The target is an acetyltransferase of the GNAT family from Ruminococcus; the sequence used may be a single domain of it. GNAT enzymes typically transfer an acetyl group from acetyl-CoA to an amine. The binder is a 91-residue helical miniprotein.

Target sequence: MSELTFRPITAADETDFYAMAEEFFHSDAVLHPIPAEYHRRTFAEMMRSDQYLSGYIFQCDDAVAGFSVTNRMMQHEAGGVMVWVEDLYIRPAYRGQGLGSRFLQWLEEQLRGDAVMLRLETEPENERAQALYRRLGYESLGYLQMIKRLGD

Starting binder sequence: MTVADYQEHYDRRVAKYETTVGDPNVNDDAAYELSVFIRVLIRHMSEHLKQEGDKLSPEEKAALEEAIAHLQVLAEKSKVFLEAVEAREAQ

A model of the two together, with the target as the first chain:
């Protein structure tokens, strides 16, 4: 595999996106599976507008190797747009080649002049990922995250 | 997720580690993935017990405590896999 590319998701990617999203969200790292309907809602929003979500396809030659979904928000304290890398999935056959870090660096270049901050999450137990992100210039946030689910 | 589900996920990861001993890169990743998985589960179940334990029945609470204790035993047993990876990396 010699030709790695990253590109925006398009309507033609729908079937591949659902397959990879199922792989990702049914992976061993997910304690509570999510309904397949949520993949469809995410795809529909990406096709509708880039106001909230942007999707990216990772390709190695002609093969689809992975995907990312990012969320975009105006961050009052940063004085600009913050982009949150919500999903970052690499299919098993393409792991061990630094595709994740290559994508994050590519994304930085795409966002130059447009966003002022990148954000991501990893488990506190995942020391290898944390070390990688620190080498890429990320730093830890000091906030406790809390959620409340609304309705049924 | 039930205890049977957690054990099945653990068993698959151990099998991946054991069947890939001939491929150091895949084997090292399998060892790290196993370590992360079990420690994440312990943290999530422990947080659930801490935050929601008063809402659980006595039976549910006891089952959760037992599952956490079991996962802690598995985490200790699995340390040998990371030690093997660390030994290879030290060469």
């Amino acid at each position: 595999m010699s030709e790695l590319t990253f590109r925006p998701i398009t309507a033609a990617d729908e079937t591949d996106f659902y397959a990879m999203a199922e792989e990702f969200f049914h992976s061993d790292a997910v304690l509570h599976p999510i309904p397949a309907e949520y993949h469809r809602r995410t795809f529909a929003e990406m096709m509708r507008s880039d106001q909230y979500l942007s999707g990216y396809i990772f390709q190695c030659d002609d093969a689809v190797a992975g995907f990312s979904v990012t969320n975009r928000m105006m961050q009052h304290e940063a004085g600009g747009v913050m982009v949150w890398v919500e999903d970052l999935y690499i299919r098993p056959a393409y792991r061990g080649q630094g595709l994740g870090s290559r994508f994050l660096q590519w994304l930085e270049e795409q966002l130059r002049g447009d966003a002022v901050m990148l954000r991501l999450e990893t488990e506190p137990e995942n020391e290898r990922a944390q070390a990688l992100y620190r080498r890429l210039g990320y730093e830890s946030l000091g906030y406790l995250q809390m959620i409340k689910r609304l309705g049924d | 997720m039930t205890v049977a589900d957690y054990q099945e996920h653990y068993d698959r990861r151990v099998a991946k580690y054991e069947t890939t001993v001939g491929d150091p890169n895949v084997n090292d990743d399998a060892a790290y993935e196993l370590s992360v998985f079990i420690r994440v589960l312990i943290r999530h179940m422990s947080e659930h017990l801490k935050q929601e334990g008063d809402k659980l029945s006595p039976e549910e609470k006891a089952a959760l405590e037992e599952a956490i204790a079991h996962l802690q035993v598995l985490a200790e047993k699995s340390k040998v896999f990371l030690e093997a990876v660390e030994a290879r990396e030290a060469q």

The site on the target combined two stretches. One ran from H26 to P33, with acidic D28 and hydrophobic L31 at its centre; the other ran from E123 to R128, carrying three acids (E123, E125, E127), then a basic residue, R128. G96 lay nearby. The binder covered this surface mainly with helices 1 and 2. In the starting design, binder R12 formed a salt bridge with target D28, binder M1, L41 and H44 rested against target L31, and binder R39 and R43 reached the acidic stretch. Binder Y32 lay against target R128, which also paired with binder D29. Structures and outcomes alike were computed, not measured: each effect on binding is a judgement drawn from how a structure prediction model rated the interface.

The first design carried F37Y/L41I/R43P, all in helix 2. Its predicted affinity was far lower, so the parent was kept. In the parent, F37 only grazed target D28, L41 covered target L31, and R43 lay against target P124 and E125 with a salt bridge to E125. The new design had no reliably modelled pose, so its contacts could not be read. Proline commonly disrupts helices, which may have contributed, but the three substitutions were not separated.

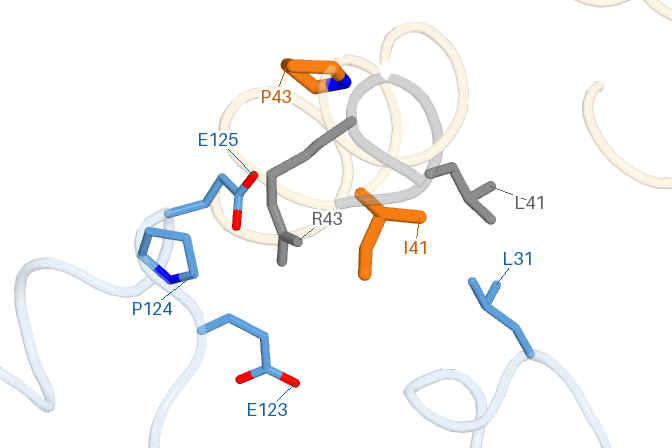
Close-up of R43P and L41I laid onto the parent's pose, with the old side chains in gray, the new ones in orange, and target residues L31, E123, P124 and E125 in blue. Dashes in these pictures mark polar contacts in a single prediction; the discussion ignores those that don't recur across predictions.

M1F/R12K/R43F came next, again from the starting design, and predicted affinity was again far lower. The parent stayed in place. Its M1 touched target L31, R12 paired with target D28, and R43 paired with target E125. K12 kept the positive charge, whereas F43 gave it up; losing that charge beside E125 may have hurt. The model gave no dependable placement for this design, leaving the individual effects unresolved.

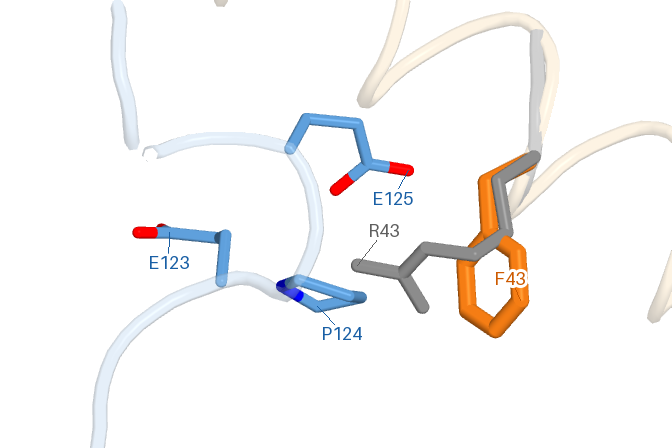
Close-up of R43F laid onto the parent's pose, near target residues E123, P124 and E125.

The next design combined R12A/Y32I/R43L. Its predicted affinity was far lower than that of the unchanged parent. Two arginines that had faced target acids, R12 at D28 and R43 at E125, became uncharged, and Y32, which had lain against target R128, became aliphatic. Removing two positive charges from an acidic site is a plausible cause, though the pose was too uncertain to show what replaced the old contacts.

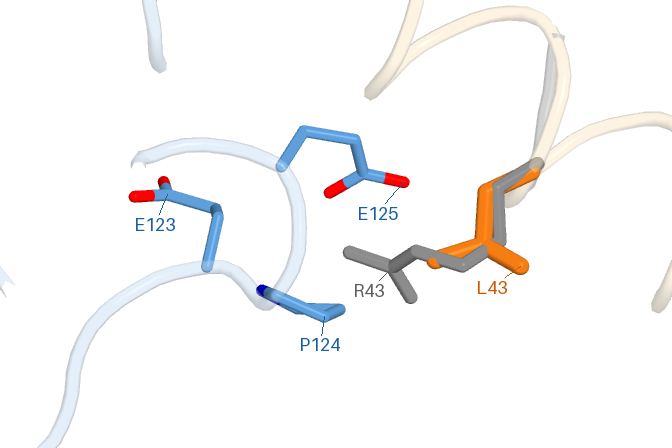
Close-up of R43L laid onto the parent's pose, near target residues E123, P124 and E125.

Y32T was tried alone in helix 2. Predicted affinity was far higher, and T32 was carried forward. The tyrosine had rested on target R128; the smaller threonine still touched R128 and added an H-bond to it. The whole pose also shifted. Binder H9 exchanged its H-bond with target D28 for contact with target L31, including an H-bond to the L31 backbone, and binder K16 gained a salt bridge with D28. The new contact at position 32 seems too small to explain so large a gain, so the shifted pose may have mattered more.

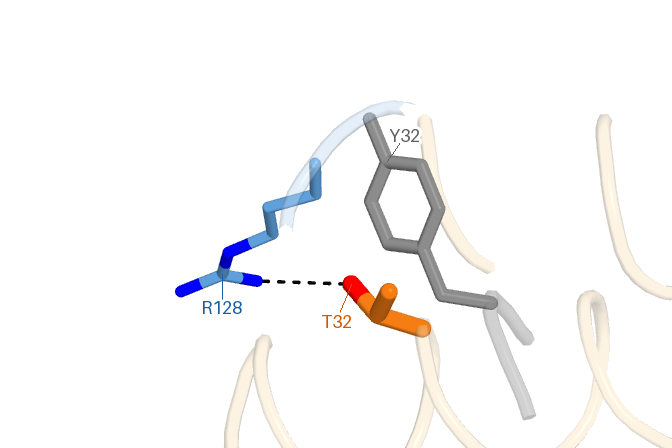
Close-up of Y32T beside target residue R128.

From that parent, H9F/T32Y/F37R changed one residue in helix 1 and two in helix 2, restoring the original tyrosine at position 32. Predicted affinity was higher, and all three substitutions were kept. F9 still covered target L31 but lost the H-bond to its backbone. Y32 now made H-bonds to target N126 and to the backbone of E127 and R128, while remaining against the R128 side chain. F37 had lain against target D28, A29 and E123; R37 kept contact with D28 and A29, and added a salt bridge with E123 and an H-bond to the D28 backbone. Binder E86, in helix 3, gained a salt bridge with target R128, while binder K16 lost its pairing with target D28 and binder E33 its pairing with target R95. A positive charge facing E123 is one likely benefit, but the gain belongs to the set.

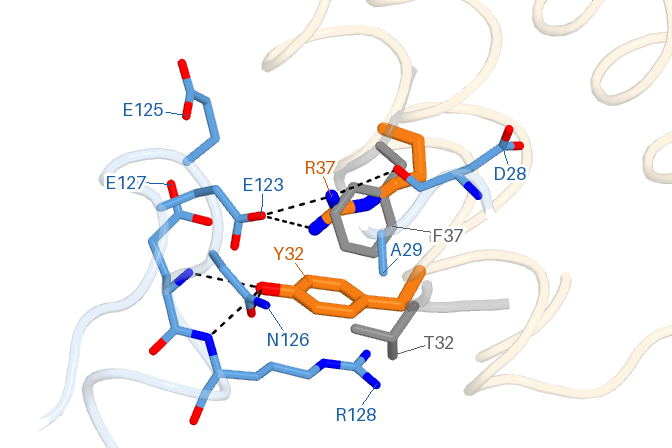
Close-up of F37R and T32Y among target residues D28, A29, E123, E125, N126, E127 and R128.

Y32L/R39K/R43W altered three helix 2 positions at once. The result was far lower predicted affinity, and the parent was retained. There, Y32 held its H-bonds around target N126 to R128, R39 touched target E125 and bonded to its backbone, and R43 paired with the E125 side chain. Leucine cannot form side-chain H-bonds, and tryptophan lacks arginine's charge; either loss could have contributed. No trustworthy pose was available to divide the blame.

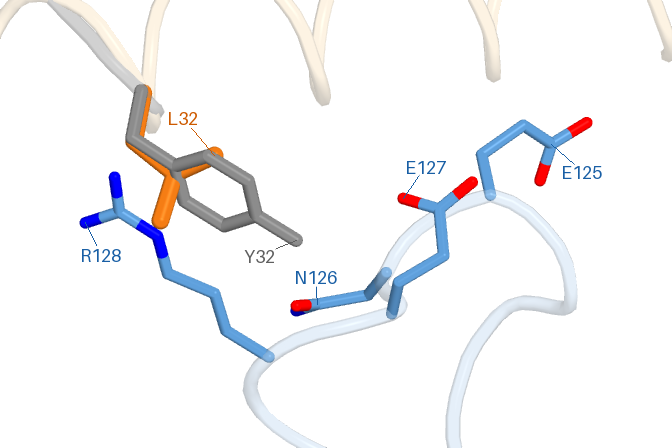
Close-up of Y32L laid onto the parent's pose, near target residues E125, N126, E127 and R128.

With R13F/R37Q/R39L, three arginines were replaced together. Predicted affinity was far lower, and none was adopted. R13 had paired with target D28, but F13 made no steady contact with the target. Q37 kept only A29, losing the salt bridge with target E123, and L39 still touched target E125 without the backbone H-bond. New contacts from binder D29 to the G96 backbone and from binder E33 to target R95 did not compensate. The loss of three positive charges near acids is a reasonable explanation for the combined result.

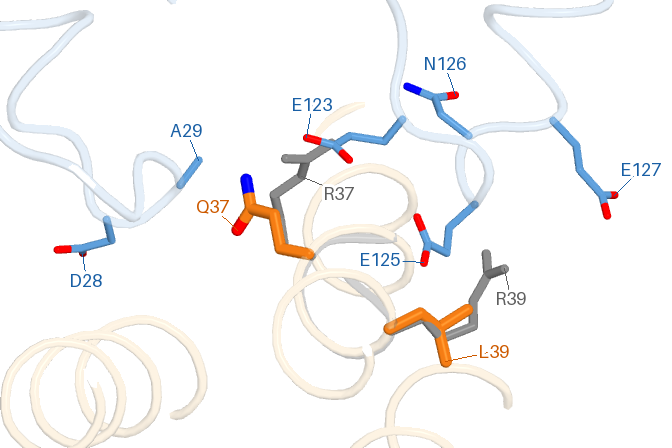
Close-up of R37Q and R39L near target residues D28, A29, E123, E125, N126 and E127.

R13K/R37F/R39Q tested different replacements at the same three positions. Predicted affinity was about the same, so the parent was not replaced. K13 preserved the salt bridge with target D28. F37 gave up the charge pairing with target E123 but lay against D28, A29 and E123, while Q39 kept contact with target E125 without the backbone H-bond. Binder K16 also touched D28, although binder M1 lost L31 and R12 lost its D28 salt bridge. Keeping a positive charge at position 13 may have helped offset the losses.

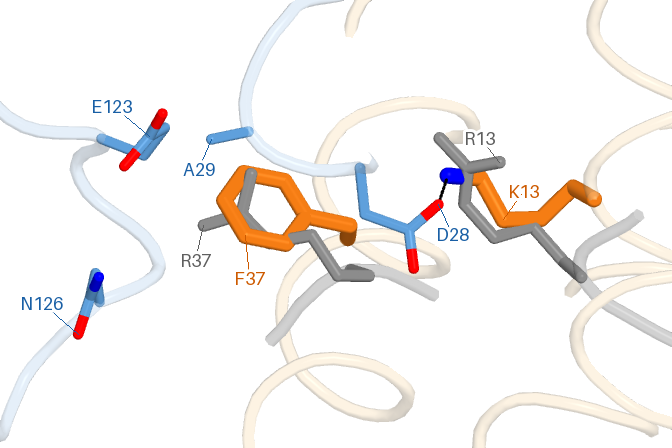
Close-up of R37F and R13K near target residues D28, A29, E123 and N126.

F9M/V36R/R43L came next, and predicted affinity was far lower. The parent, with F9 on target L31, V36 against target N126 and R43 paired with target E125, was kept. The substitutions moved a positive charge within helix 2 rather than simply deleting one, yet R36 evidently did not rescue the combination. Loss of the R43 charge may have contributed; without a confident pose, the separate effects remained unknown.

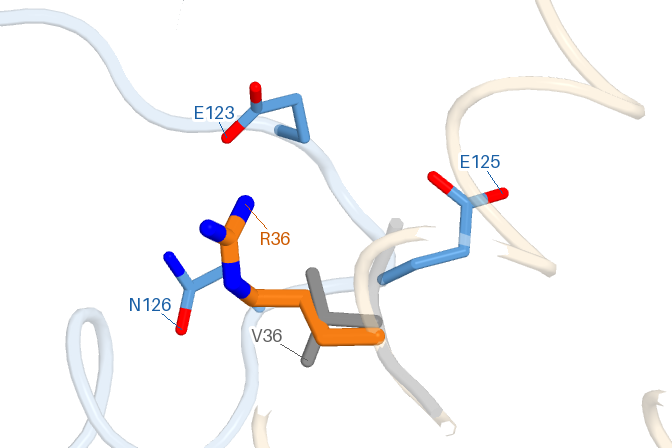
Close-up of V36R near target residues E123, E125 and N126.

In D28Y/Y32D/V36E, all three substitutions lay in helix 2. Predicted affinity was far lower, and the parent remained. Binder D28 had paired with target R128; Y28 found no steady partner. D32 took up a salt bridge with R128 but lost tyrosine's H-bonds, and E36 sat against target E125 and N126. The salt bridges from binder R37 to target E123 and from binder E86 to target R128 also disappeared. Placing E36 beside E125 probably introduced repulsion, though it cannot be singled out as the cause.

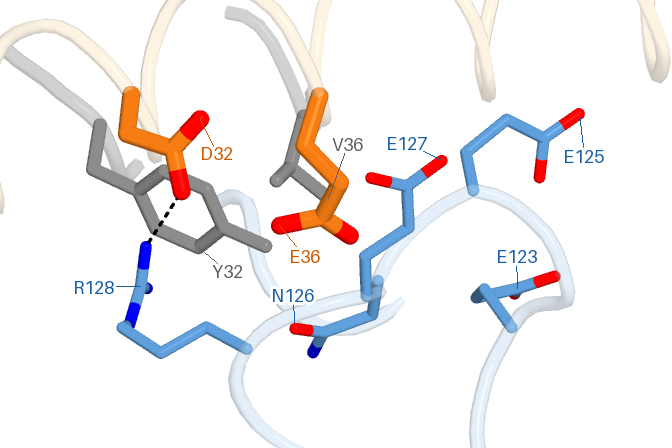
Close-up of Y32D and V36E among target residues E123, E125, N126, E127 and R128.

E33D was a single substitution in helix 2. It left predicted affinity essentially unchanged, and E33 stayed in the parent. Neither acid made steady contact with the target, and both carry a negative charge, which fits the neutral result. An added H-bond from binder R12 to the target H26 backbone brought no clear benefit.

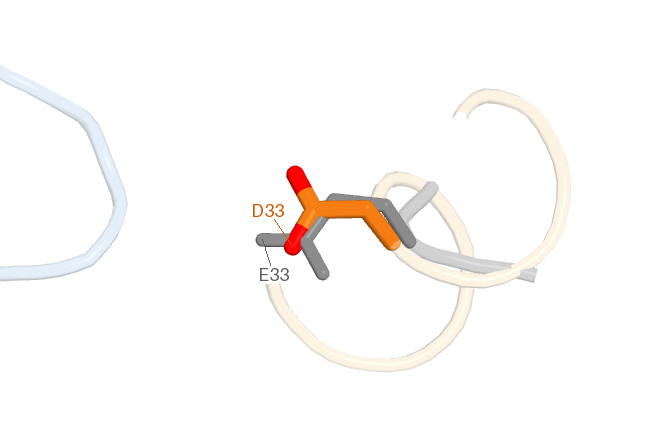
Close-up of E33D, with no target residue close enough to be drawn.

F9M/R12N/R43Y spanned helices 1 and 2. Predicted affinity was far lower, leaving the parent in place. M9 still covered target L31 and also reached H32, so hydrophobic contact survived there. N12, however, lost the D28 salt bridge, and Y43 made only slight contact with target E125 where R43 had paired with it. Losing two charge pairings probably outweighed a new H-bond from binder Y32 to target E127.

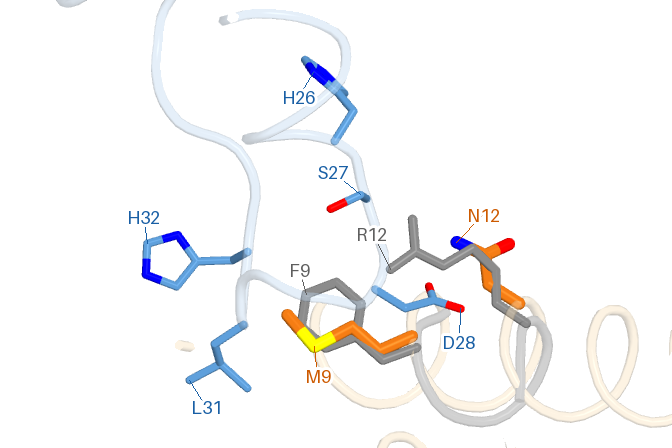
Close-up of F9M and R12N near target residues H26, S27, D28, L31 and H32.

V40R was tested by itself in helix 2. Predicted affinity was lower, and V40 was retained. Valine had nestled against target E123 and E125; R40 formed a salt bridge with E123 and H-bonds to the backbone of D28 and A29. Yet binder M1 lost its contact with target L31, and R12 lost its salt bridge with D28. The larger charged side chain may have gained local contacts at the expense of those nearby.

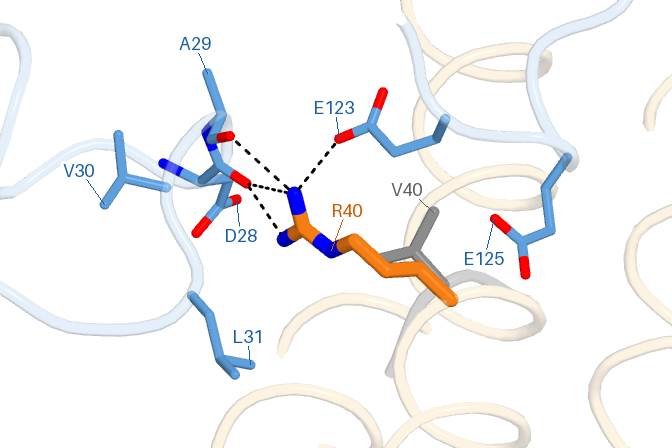
Close-up of V40R near target residues D28, A29, V30, L31, E123 and E125.

T19A/S35L/S46T altered three positions without steady target contacts. Predicted affinity was about the same, and the parent was unchanged. None of the new residues gained a steady contact either. H-bonds from binder Y32 to target N126 and from binder R39 to the E125 backbone were lost, with no clear overall penalty.

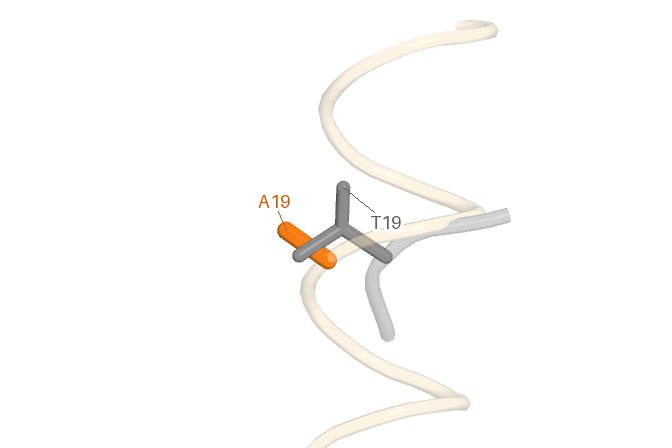
Close-up of T19A, with no target residue close enough to be drawn.

K16R/E33D/S35L brought together one helix 1 and two helix 2 substitutions. Predicted affinity was higher, and all three were carried forward. K16 had only brushed target D28, whereas R16 formed a salt bridge with it. D33 and L35 remained without steady target contacts. Binder R12 gained H-bonds to the backbone of target H26 and S27, while the Y32 bond to N126 and the R39 bond to the E125 backbone were lost. Because E33D alone had been neutral, and S35L had been neutral in company, R16 is the likeliest contributor, although it was not tested alone.

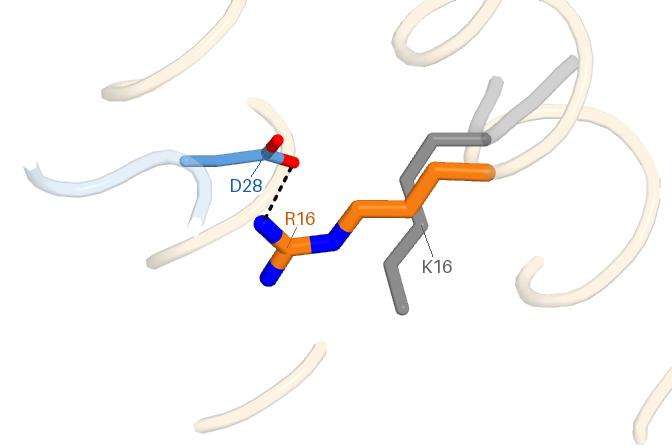
Close-up of K16R beside target residue D28.

M1V changed the loop at the start of the binder. Predicted affinity was about the same, so M1 was kept. Methionine had covered target L31 and H32; the smaller valine made only light contact with L31, H32 and P33. Binder R13 gained an H-bond to the target D28 backbone, and binder D29 a salt bridge with target R128, which may have balanced the weaker hydrophobic contact.

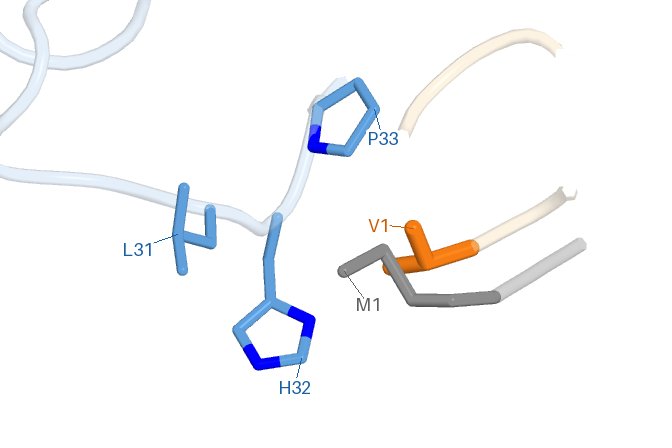
Close-up of M1V near target residues L31, H32 and P33.

The overall best was therefore the parent of that last design, with H9F/K16R/E33D/S35L/F37R relative to the start. Its predicted affinity was far higher than the starting design's, and its interface was confidently modelled.

Final binder sequence: MTVADYQEFYDRRVARYETTVGDPNVNDDAAYDLLVRIRVLIRHMSEHLKQEGDKLSPEEKAALEEAIAHLQVLAEKSKVFLEAVEAREAQ

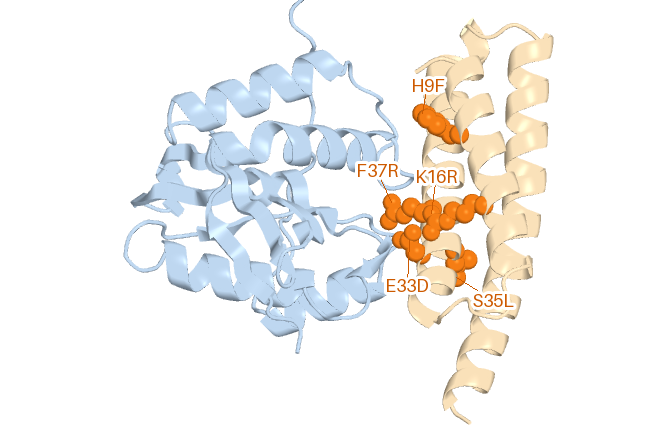
The whole final complex, with the target in pale blue, the binder in pale orange, and the side chains that differ from the start as orange spheres.

For this target, the predictions favored positive side chains facing the acids. In the final design, binder R12, R13 and R16 gathered around target D28, R37 paired with E123, and R43 paired with E125. Every design that replaced R43 was predicted far weaker, but always alongside other substitutions, so its importance is strongly suggested rather than isolated. The same caution applies to R12. Lysine was tolerated at position 13 in one combination. Positions 37 and 39 accepted F37 and Q39 in that same design, so arginine was not strictly required at either.

Target L31 was best served by hydrophobic cover from binder M1, F9 and L41, with H44 alongside; trimming M1 to valine cost little. Target R128 was matched by acids at binder positions 28 and 86 and by Y32, whose side chain also bonded to the nearby backbone. Threonine at 32 helped in the starting context, so tyrosine was not the only workable choice. V36 and V40 suited compact hydrophobic roles: arginine at 40 alone lowered predicted affinity, while charged residues at 36 appeared only in combinations predicted far weaker. The predictions advise against removing several arginines at once, putting an acid near E125, or expecting a new salt bridge to repay contacts lost elsewhere.